The starting design is a 75-residue minibinder that lays two helices against a patch of helices and loops on a bacterial alanine racemase. The structures and effects on binding described here are all computed predictions, presumably reasonable but not measured.

Target sequence: MRCRIILDSEALRHNYLTFKQLSAPSVAIPVVKSNAYGHGLKEVYTALSILNPPWFGVNYLTEAKELRALGYTGRILVVGPVSAEGVSLAAELDLDIFLVESHMLKAWFELKAKPRGHLKIDTGMSRQGFLPEEIPTYFAQFKAPENKDRLVGICSHFSNVEDVLAQSYALQQLATFERVSTMFSDAGFKLMPHIAASSSALIMPNARFALSRIGISLYGMWPSRTNQLSFLQSQGERIELKPVMKWKTEIAIVKKVHAGQFIGYGCTYKALRDMRIAVLPVGYYEGYPRLASNRGHVLINGEQCPIVGRICMNMMMVDTTHLDTVDVGTPVTLIGRDGDEVIEASTIGDWAETIHYEIVTQLNSAIPKVLS

Starting design: SQESYIKQIIELIKHLIRAVKFFTNRIIEKLQDLAEGKDPPRTIEQIEEFSAKLAENLNLLYQAIQELIKAVRES

Folding the sequences together gives this model.
């Protein structure tokens, strides 16, 4: 591939340390699921390992296995649903897992040498975890000594935490979570409660509890513009998140297009004047969203170069007419800064009618990654 | 530092201005599509979506400018 992802290791460490300090005494868990949000699991682990994080969060047992193979000996929390068949492998890998539905819970109860369990309560996201009214059914089984010693956490997840002034559903979820947590603590369980992700760790200090699961903001991105503004307005601790990812390519072809000619599939762009275009060796197979066709731009020599025509599977065309000189091999920035210009993942998200989470996680895993 | 805080607000404002411009242009394009009779039910849905995004970004832009003014006055 003639594009690459450059990962700023100092930015990544800065973001982790920022959340470690912000969340204290809550322990910040760097979440590296989904190939470290498209950034590269191996590369992100390598950058963070010198800080000796006591935890990592993953989605899949295969990701946990990869961390163990890289030599990580600390705690690994699997935040995705582990099947009943997967519980024994989680024990072999010495993992922490979510207890989320009856079939895998039964397997967990029956396994003699079982992984550490975190009981997940569905407080209103309607995703994984038990409804609060289901918990009494299992309470006696949790009290059995062999299970009680291995139940180490209780957790949930917020549906929406973006604005400090409009958190009524999140507050209902928090109240439900605290009520179920109190039921276990009153019964003598010593559980680590956790409900916070990046957004709530930032703007809901009362939700940080024992652990905070930091995903998107580990990579230097705010969960949303609303969340960012809410944090800035809170008059609290001032922090700076540093973007980790740069995405770069190069000009593969330079060509002239005469006035009246069309560019790309479907003839969706007509040249209204003589143009010089560059063909970039990046398309929607590499992860550039096709919906950004005729909407977005790239950065070349410190200037915006509009995308002209439909983005192809492996190529896209950009207008370079306003630049002085461009040649084959000229650097192109897809995500990052070039001079005074910047493209954020959320900028591409706007063009493609999606969010920055999708933009970065959909990048092709085969793109070369350079740790800087 | 107060300088770093002001710079962060300015960068957010710049981002919001770019988003406002983008969604405004999308609405202009969809109004032209509607005038040309291109799939009116879908075109109306797209106008609704883009206008919601425009309104959201305009509100955030207003608030970010107020925060900038406050931060400059306090420095």
């Amino acid at each position: 591939m003639r594009c690459r992802i450059i990962l700023d290791s100092e930015a990544l460490r800065h973001n982790y340390l920022t959340f470690k300090q912000l969340s204290a005494p809550s322990v910040a868990i760097p979440v590296v699921k989904s190939n470290a949000y498209g950034h590269g699991l191996k590369e992100v682990y390598t950058a963070l390992s010198i800080l000796n994080p006591p935890w990592f969060g993953v989605n899949y047992l295969t990701e946990a296995k990869e961390l163990r193979a890289l030599g990580y000996t600390g705690r690994i929390l699997v935040v995705g649903p582990v099947s009943a068949e997967g519980v024994s492998l989680a024990a072999e890998l010495d993992l922490d897992i979510f207890l989320v539905e009856s079939h895998m819970l039964k397997a967990w109860f029956e396994l003699k040498a079982k992984p550490r369990g975190h009981l997940k309560i569905d407080t209103g996201m309607s995703r994984q975890g038990f409804l609060p009214e289901e918990i009494p059914t299992y309470f006696a089984q949790f009290k059995a000594p062999e299970n009680k010693d291995r139940l180490v956490g209780i957790c949930s997840h917020f549906s929406n935490v973006e604005d400090v002034l409009a958190q009524s559903y999140a507050l209902q979820q928090l109240a439900t979570f605290e009520r179920v947590s109190t039921m276990f603590s009153d019964a003598g369980f010593k559980l680590m409660p956790h409900i916070a992700a990046s957004s709530s760790a930032l703007i809901m200090p009362n939700a940080r509890f024992a652990l905070s699961r930091i995903g998107i903001s580990l990579y230097g991105m705010w969960p949303s513009r609303t969340n960012q503004l809410s944090f800035l307005q809170s008059q609290g601790e001032r922090i700076e998140l540093k973007p980790v990812m740069k995405w770069k390519t190069e000009i593969a072809i330079v060509k002239k297009v005469h006035a009246g000619q069309f560019i790309g599939y479907g003839c969706t762009y007509k040249a209204l004047r003589d143009m010089r275009i560059a063909v970039l060796p990046v398309g929607y197979y590499e992860g550039y969203p096709r919906l950004a066709s005729n909407r977005g731009h790239v950065l070349i020599n410190g200037e915006q170069c509009p995308i002209v025509g439909r983005i192809c599977m492996n190529m896209m065309m950009v207008d370079t007419t306003h630049l002085d000189t461009v040649d084959v091999g000229t650097p192109v920035t897809l995500i990052g800064r070039d001079g005074d210009e910047v493209i954020e993942a959320s900028t591409i998200g706007d063009w493609a009618e999606t969010i920055h989470y999708e933009i970065v996680t959909q990048l092709n895993s085969a793109i070369p990654k350079v740790l800087s | 530092s107060q300088e770093s805080y002001i710079k962060q607000i300015i960068e957010l404002i710049k981002h919001l201005i770019r988003a406002v411009k983008f969604f405004t242009n999308r609405i202009i394009e969809k109004l032209q599509d509607l005038a040309e009779g291109k799939d009116p039910p879908r075109t109306i849905e797209q106008i609704e979506e883009f206008s919601a995004k425009l309104a959201e970004n305009l509100n955030l832009l207003y608030q970010a400018i107020q925060e900038l003014i406050k931060a400059v006055r306090e420095s």

On the binder's first helix, Y5, Q8 and L12 meet the target between Q228 and E240, H15 reaches target R225 and E344, and F22 and F23 rest near target D350. On the second helix, E49 and F50 face target E353, while L60, Q63 and E67 follow the target helix that runs through R225 and Q233.

With H15Y and F22I, the binder is predicted to bind less readily than the starting design. H15 hydrogen-bonds to target R225 and E344, and F22 lies against target R295, D350 and W351. Tyrosine may be too large for the first site, or isoleucine too small to cover the second, but the mutant cannot be placed reliably and the two effects cannot be separated.

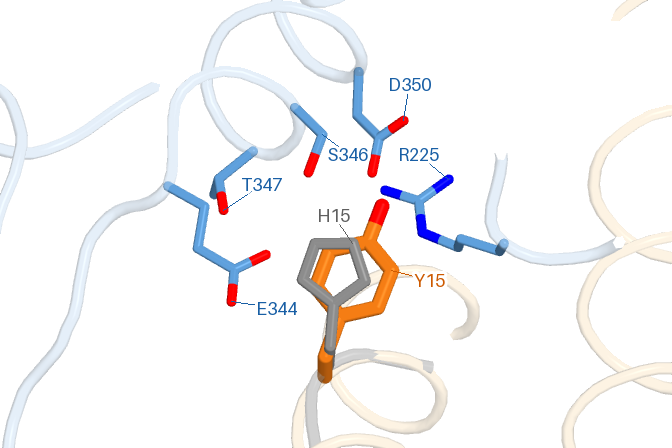
H15Y, laid onto the earlier design's pose, with the old side chain gray, the new one orange and target residues, including R225 and E344, blue. In every panel, a dashed line is a polar contact in that particular model; some don't hold up in repeat predictions, and the text doesn't count them.

The mutant bearing A64Y is expected to engage the target less tightly than the starting design. A64, on the second helix, only grazes target L229. The mutant's binding position is uncertain, so crowding by the much larger ring remains an inference.

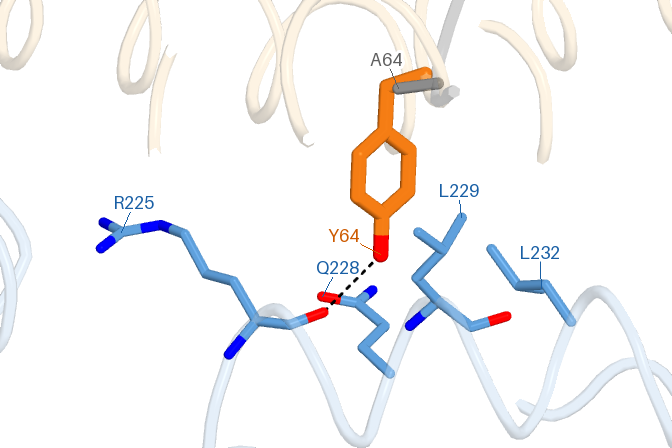
A64Y with target R225, Q228, L229 and L232.

The predicted effect of Y5Q, F23S and E67N on binding is negative. Y5 hydrogen-bonds to the backbone of target L232 and leans on L232 and R238, F23 meets target D350, and E67 meets target Q233. All three side chains shrink, which plausibly costs contact surface, although no dependable arrangement emerges to show which loss matters.

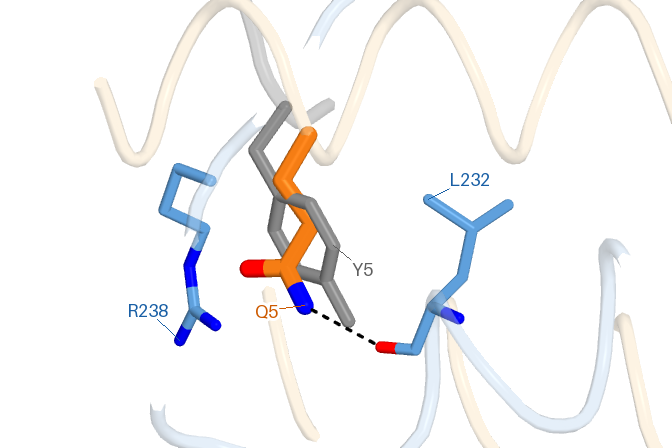
Y5Q with target L232 and R238.

Given L31I, the binder is modelled to bind about as before. Neither side chain at this first-helix position keeps a steady contact with the target, which fits a neutral exchange. The starting design remains the best design so far.

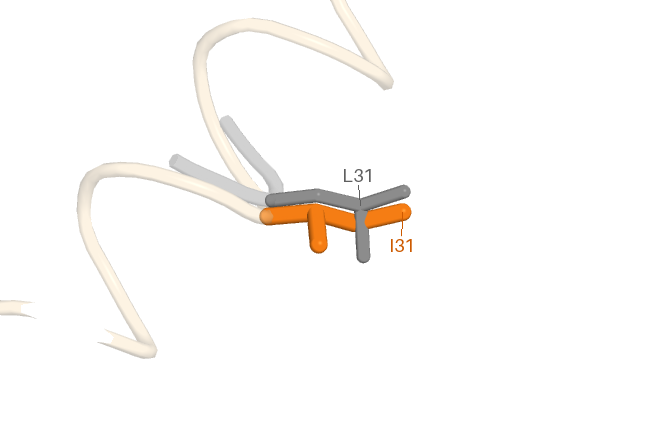
L31I, with no target residue near enough to be drawn.

The binder bearing H15D is predicted to engage the target more tightly than the starting design. Histidine's hydrogen bonds to target R225 and E344, and its contact with T347, give way to a salt bridge with R225. That pairing apparently outweighs the cost of placing a carboxylate near target E344. H15D is carried forward.

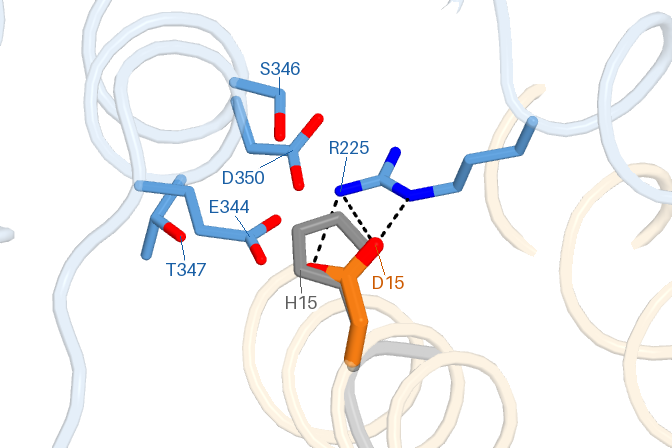
H15D with target R225, E344 and T347.

The computed effect of Q8Y, R18F and L60S on binding is strongly negative. Q8 hydrogen-bonds to the backbone of target I239 and rests on E240, R18 brushes target V342, and L60 covers target R225, T226 and L229. Losing the glutamine's hydrogen bond or the leucine's nonpolar bulk could each be costly, but the mutant has no trustworthy placement and no single substitution can be blamed.

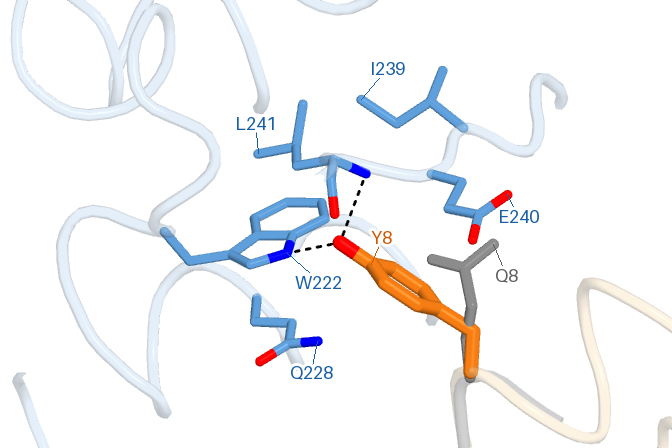
Q8Y with target W222, I239 and E240.

With F23A, the binder is expected to bind about as readily as the best design so far. The phenyl ring lies against target D350, whereas alanine makes no lasting contact. An aromatic ring beside a carboxylate seems to contribute little here, and the substitution is not kept.

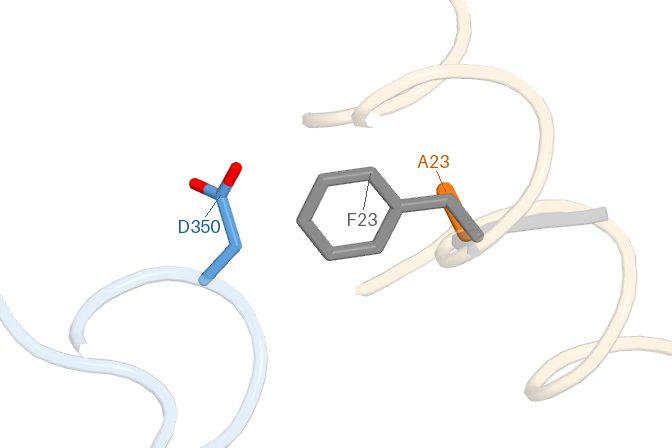
F23A with target D350.

The mutant bearing Q8K is predicted to engage the target less tightly than the best design so far. Lysine stays against target E240 and forms a salt bridge with it, but gives up glutamine's hydrogen bond to the backbone of target I239. That bond appears to be worth more than the charge pair, perhaps because water screens surface charges.

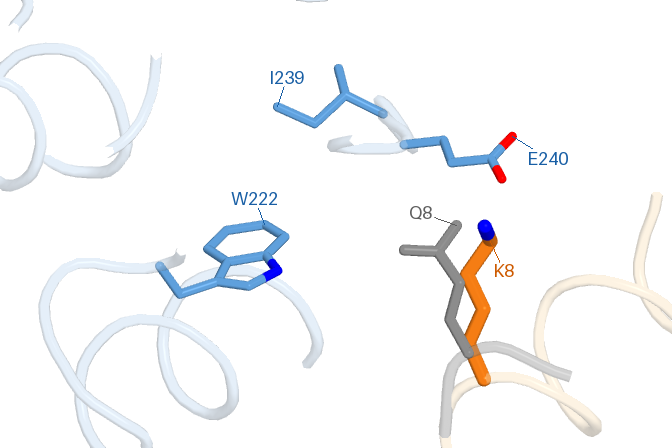
Q8K with target W222, I239 and E240.

The modelled effect of F50L and Q63F on binding is positive. L50 loses the contact that phenylalanine made with target E353. F63 only skims target L229 and Q233, where glutamine lay against the former and hydrogen-bonded to the latter. These local changes do not explain the gain, although binder R26 also acquires a salt bridge to target E353, which may help. Both substitutions are carried forward, with neither credited alone.

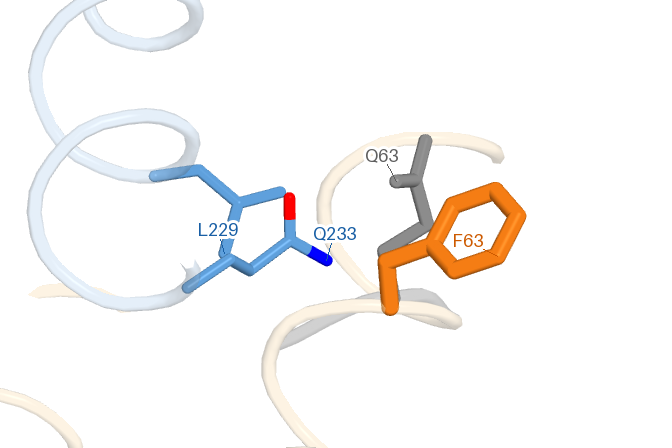
Q63F with target L229 and Q233.

Given E67L, the binder is now predicted to bind more readily. Glutamate touches only target Q233, while leucine lies against both L232 and Q233. A nonpolar side chain probably suits this end of the second helix because it can shield the target's leucine from water. E67L joins the best design so far.

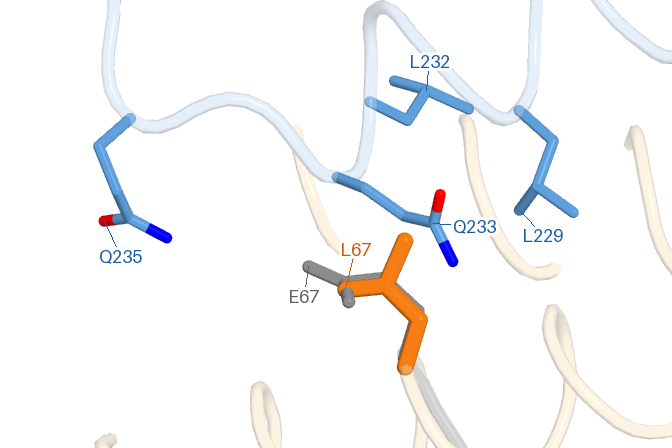
E67L with target L229, L232 and Q233.

The binder bearing R26M, E49R and L50F is expected to engage the target more tightly than the best design so far. M26 keeps arginine's contact with target R295 without the like charge, though it gives up the salt bridge to target E353. R49 now supplies that bridge, replacing a glutamate that faced E353 with the same charge, and the restored F50 again rests on E353. Relief of two repulsions is a plausible explanation, but the substitutions are not tested separately. All three are kept.

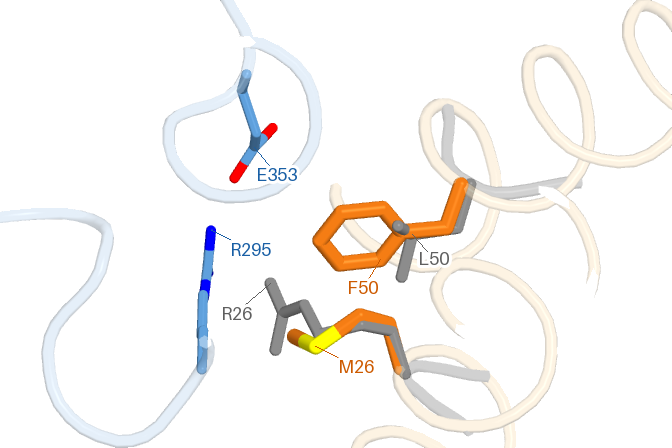
R26M and L50F with target R295 and E353.

The predicted effect of A19Y on binding is strongly negative. A19, midway along the first helix, makes only glancing contact with target R225 and D350. Tyrosine presses against both and against T347, and hydrogen-bonds to R225 and T347, while binder L16 loses its contact with R225. The ring presumably disturbs the fit around this arginine by more than its new contacts repay.

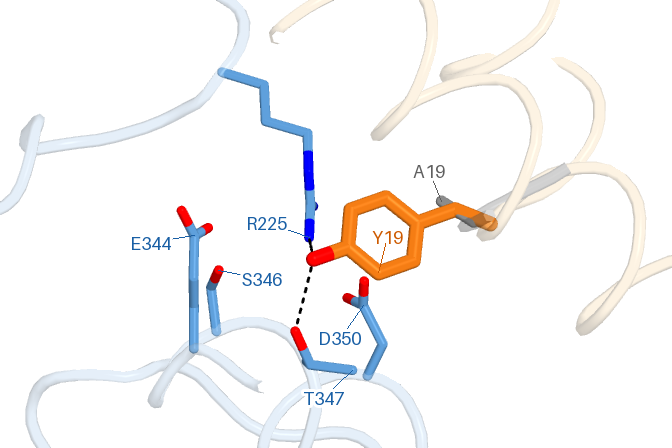
A19Y with target R225, T347 and D350.

With Y5M, R49Y and L60P, the binder is computed to bind far less readily than the best design so far. M5 lacks tyrosine's hydrogen bond to the backbone of target L232, and Y49 trades the salt bridge with target E353 for contact with R295. P60 scarcely reaches target R225, where leucine covered R225 and T226, and proline may also distort the second helix. The whole binder shifts: its D15 loses the bridge to target R225, its L12 leaves Q228, and its Q8 moves from E240 to L232. Binder R18 gains a backbone hydrogen bond with target Q304 but nears the like-charged R337. The damage cannot be assigned to one substitution.

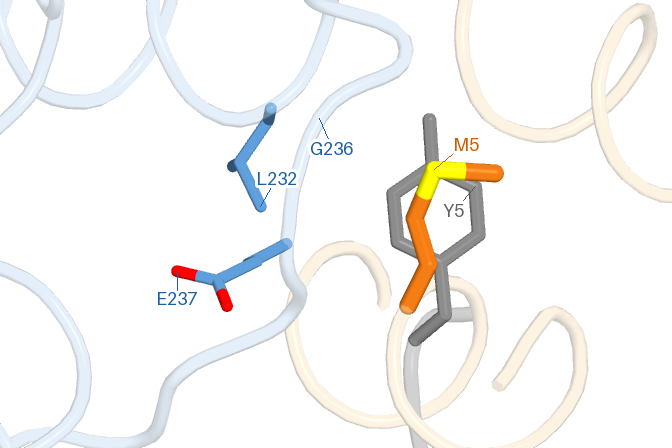
Y5M with target L232, G236 and E237.

The best design overall carries H15D, R26M, E49R, Q63F and E67L. It has a confidently modelled interface and is predicted to bind far better than the starting design.

Final design: SQESYIKQIIELIKDLIRAVKFFTNMIIEKLQDLAEGKDPPRTIEQIERFSAKLAENLNLLYFAIQLLIKAVRES

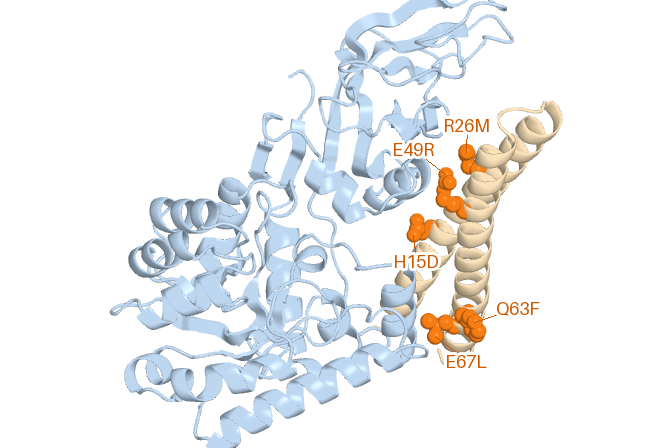
The final complex, with the target pale blue, the binder pale orange and the side chains that differ from the start as orange spheres.

Against this target, the predictions favor matched charges: binder D15 and E11 opposite target R225 and R337, R49 opposite target E353, and an uncharged M26 beside target R295. They favor Y5 and Q8 for hydrogen bonds to the target backbone, binder leucines at 12, 16, 60 and 67 along the target helix from R225 to Q233, and F22 against target R295, D350 and W351. Binder F50 and F63 are supported only in combination with other substitutions, and the ring at 23 appears dispensable. The predictions argue against tyrosine in place of the small alanines at binder positions 19 and 64, against lysine at 8 and, less certainly, against serine or proline at 60.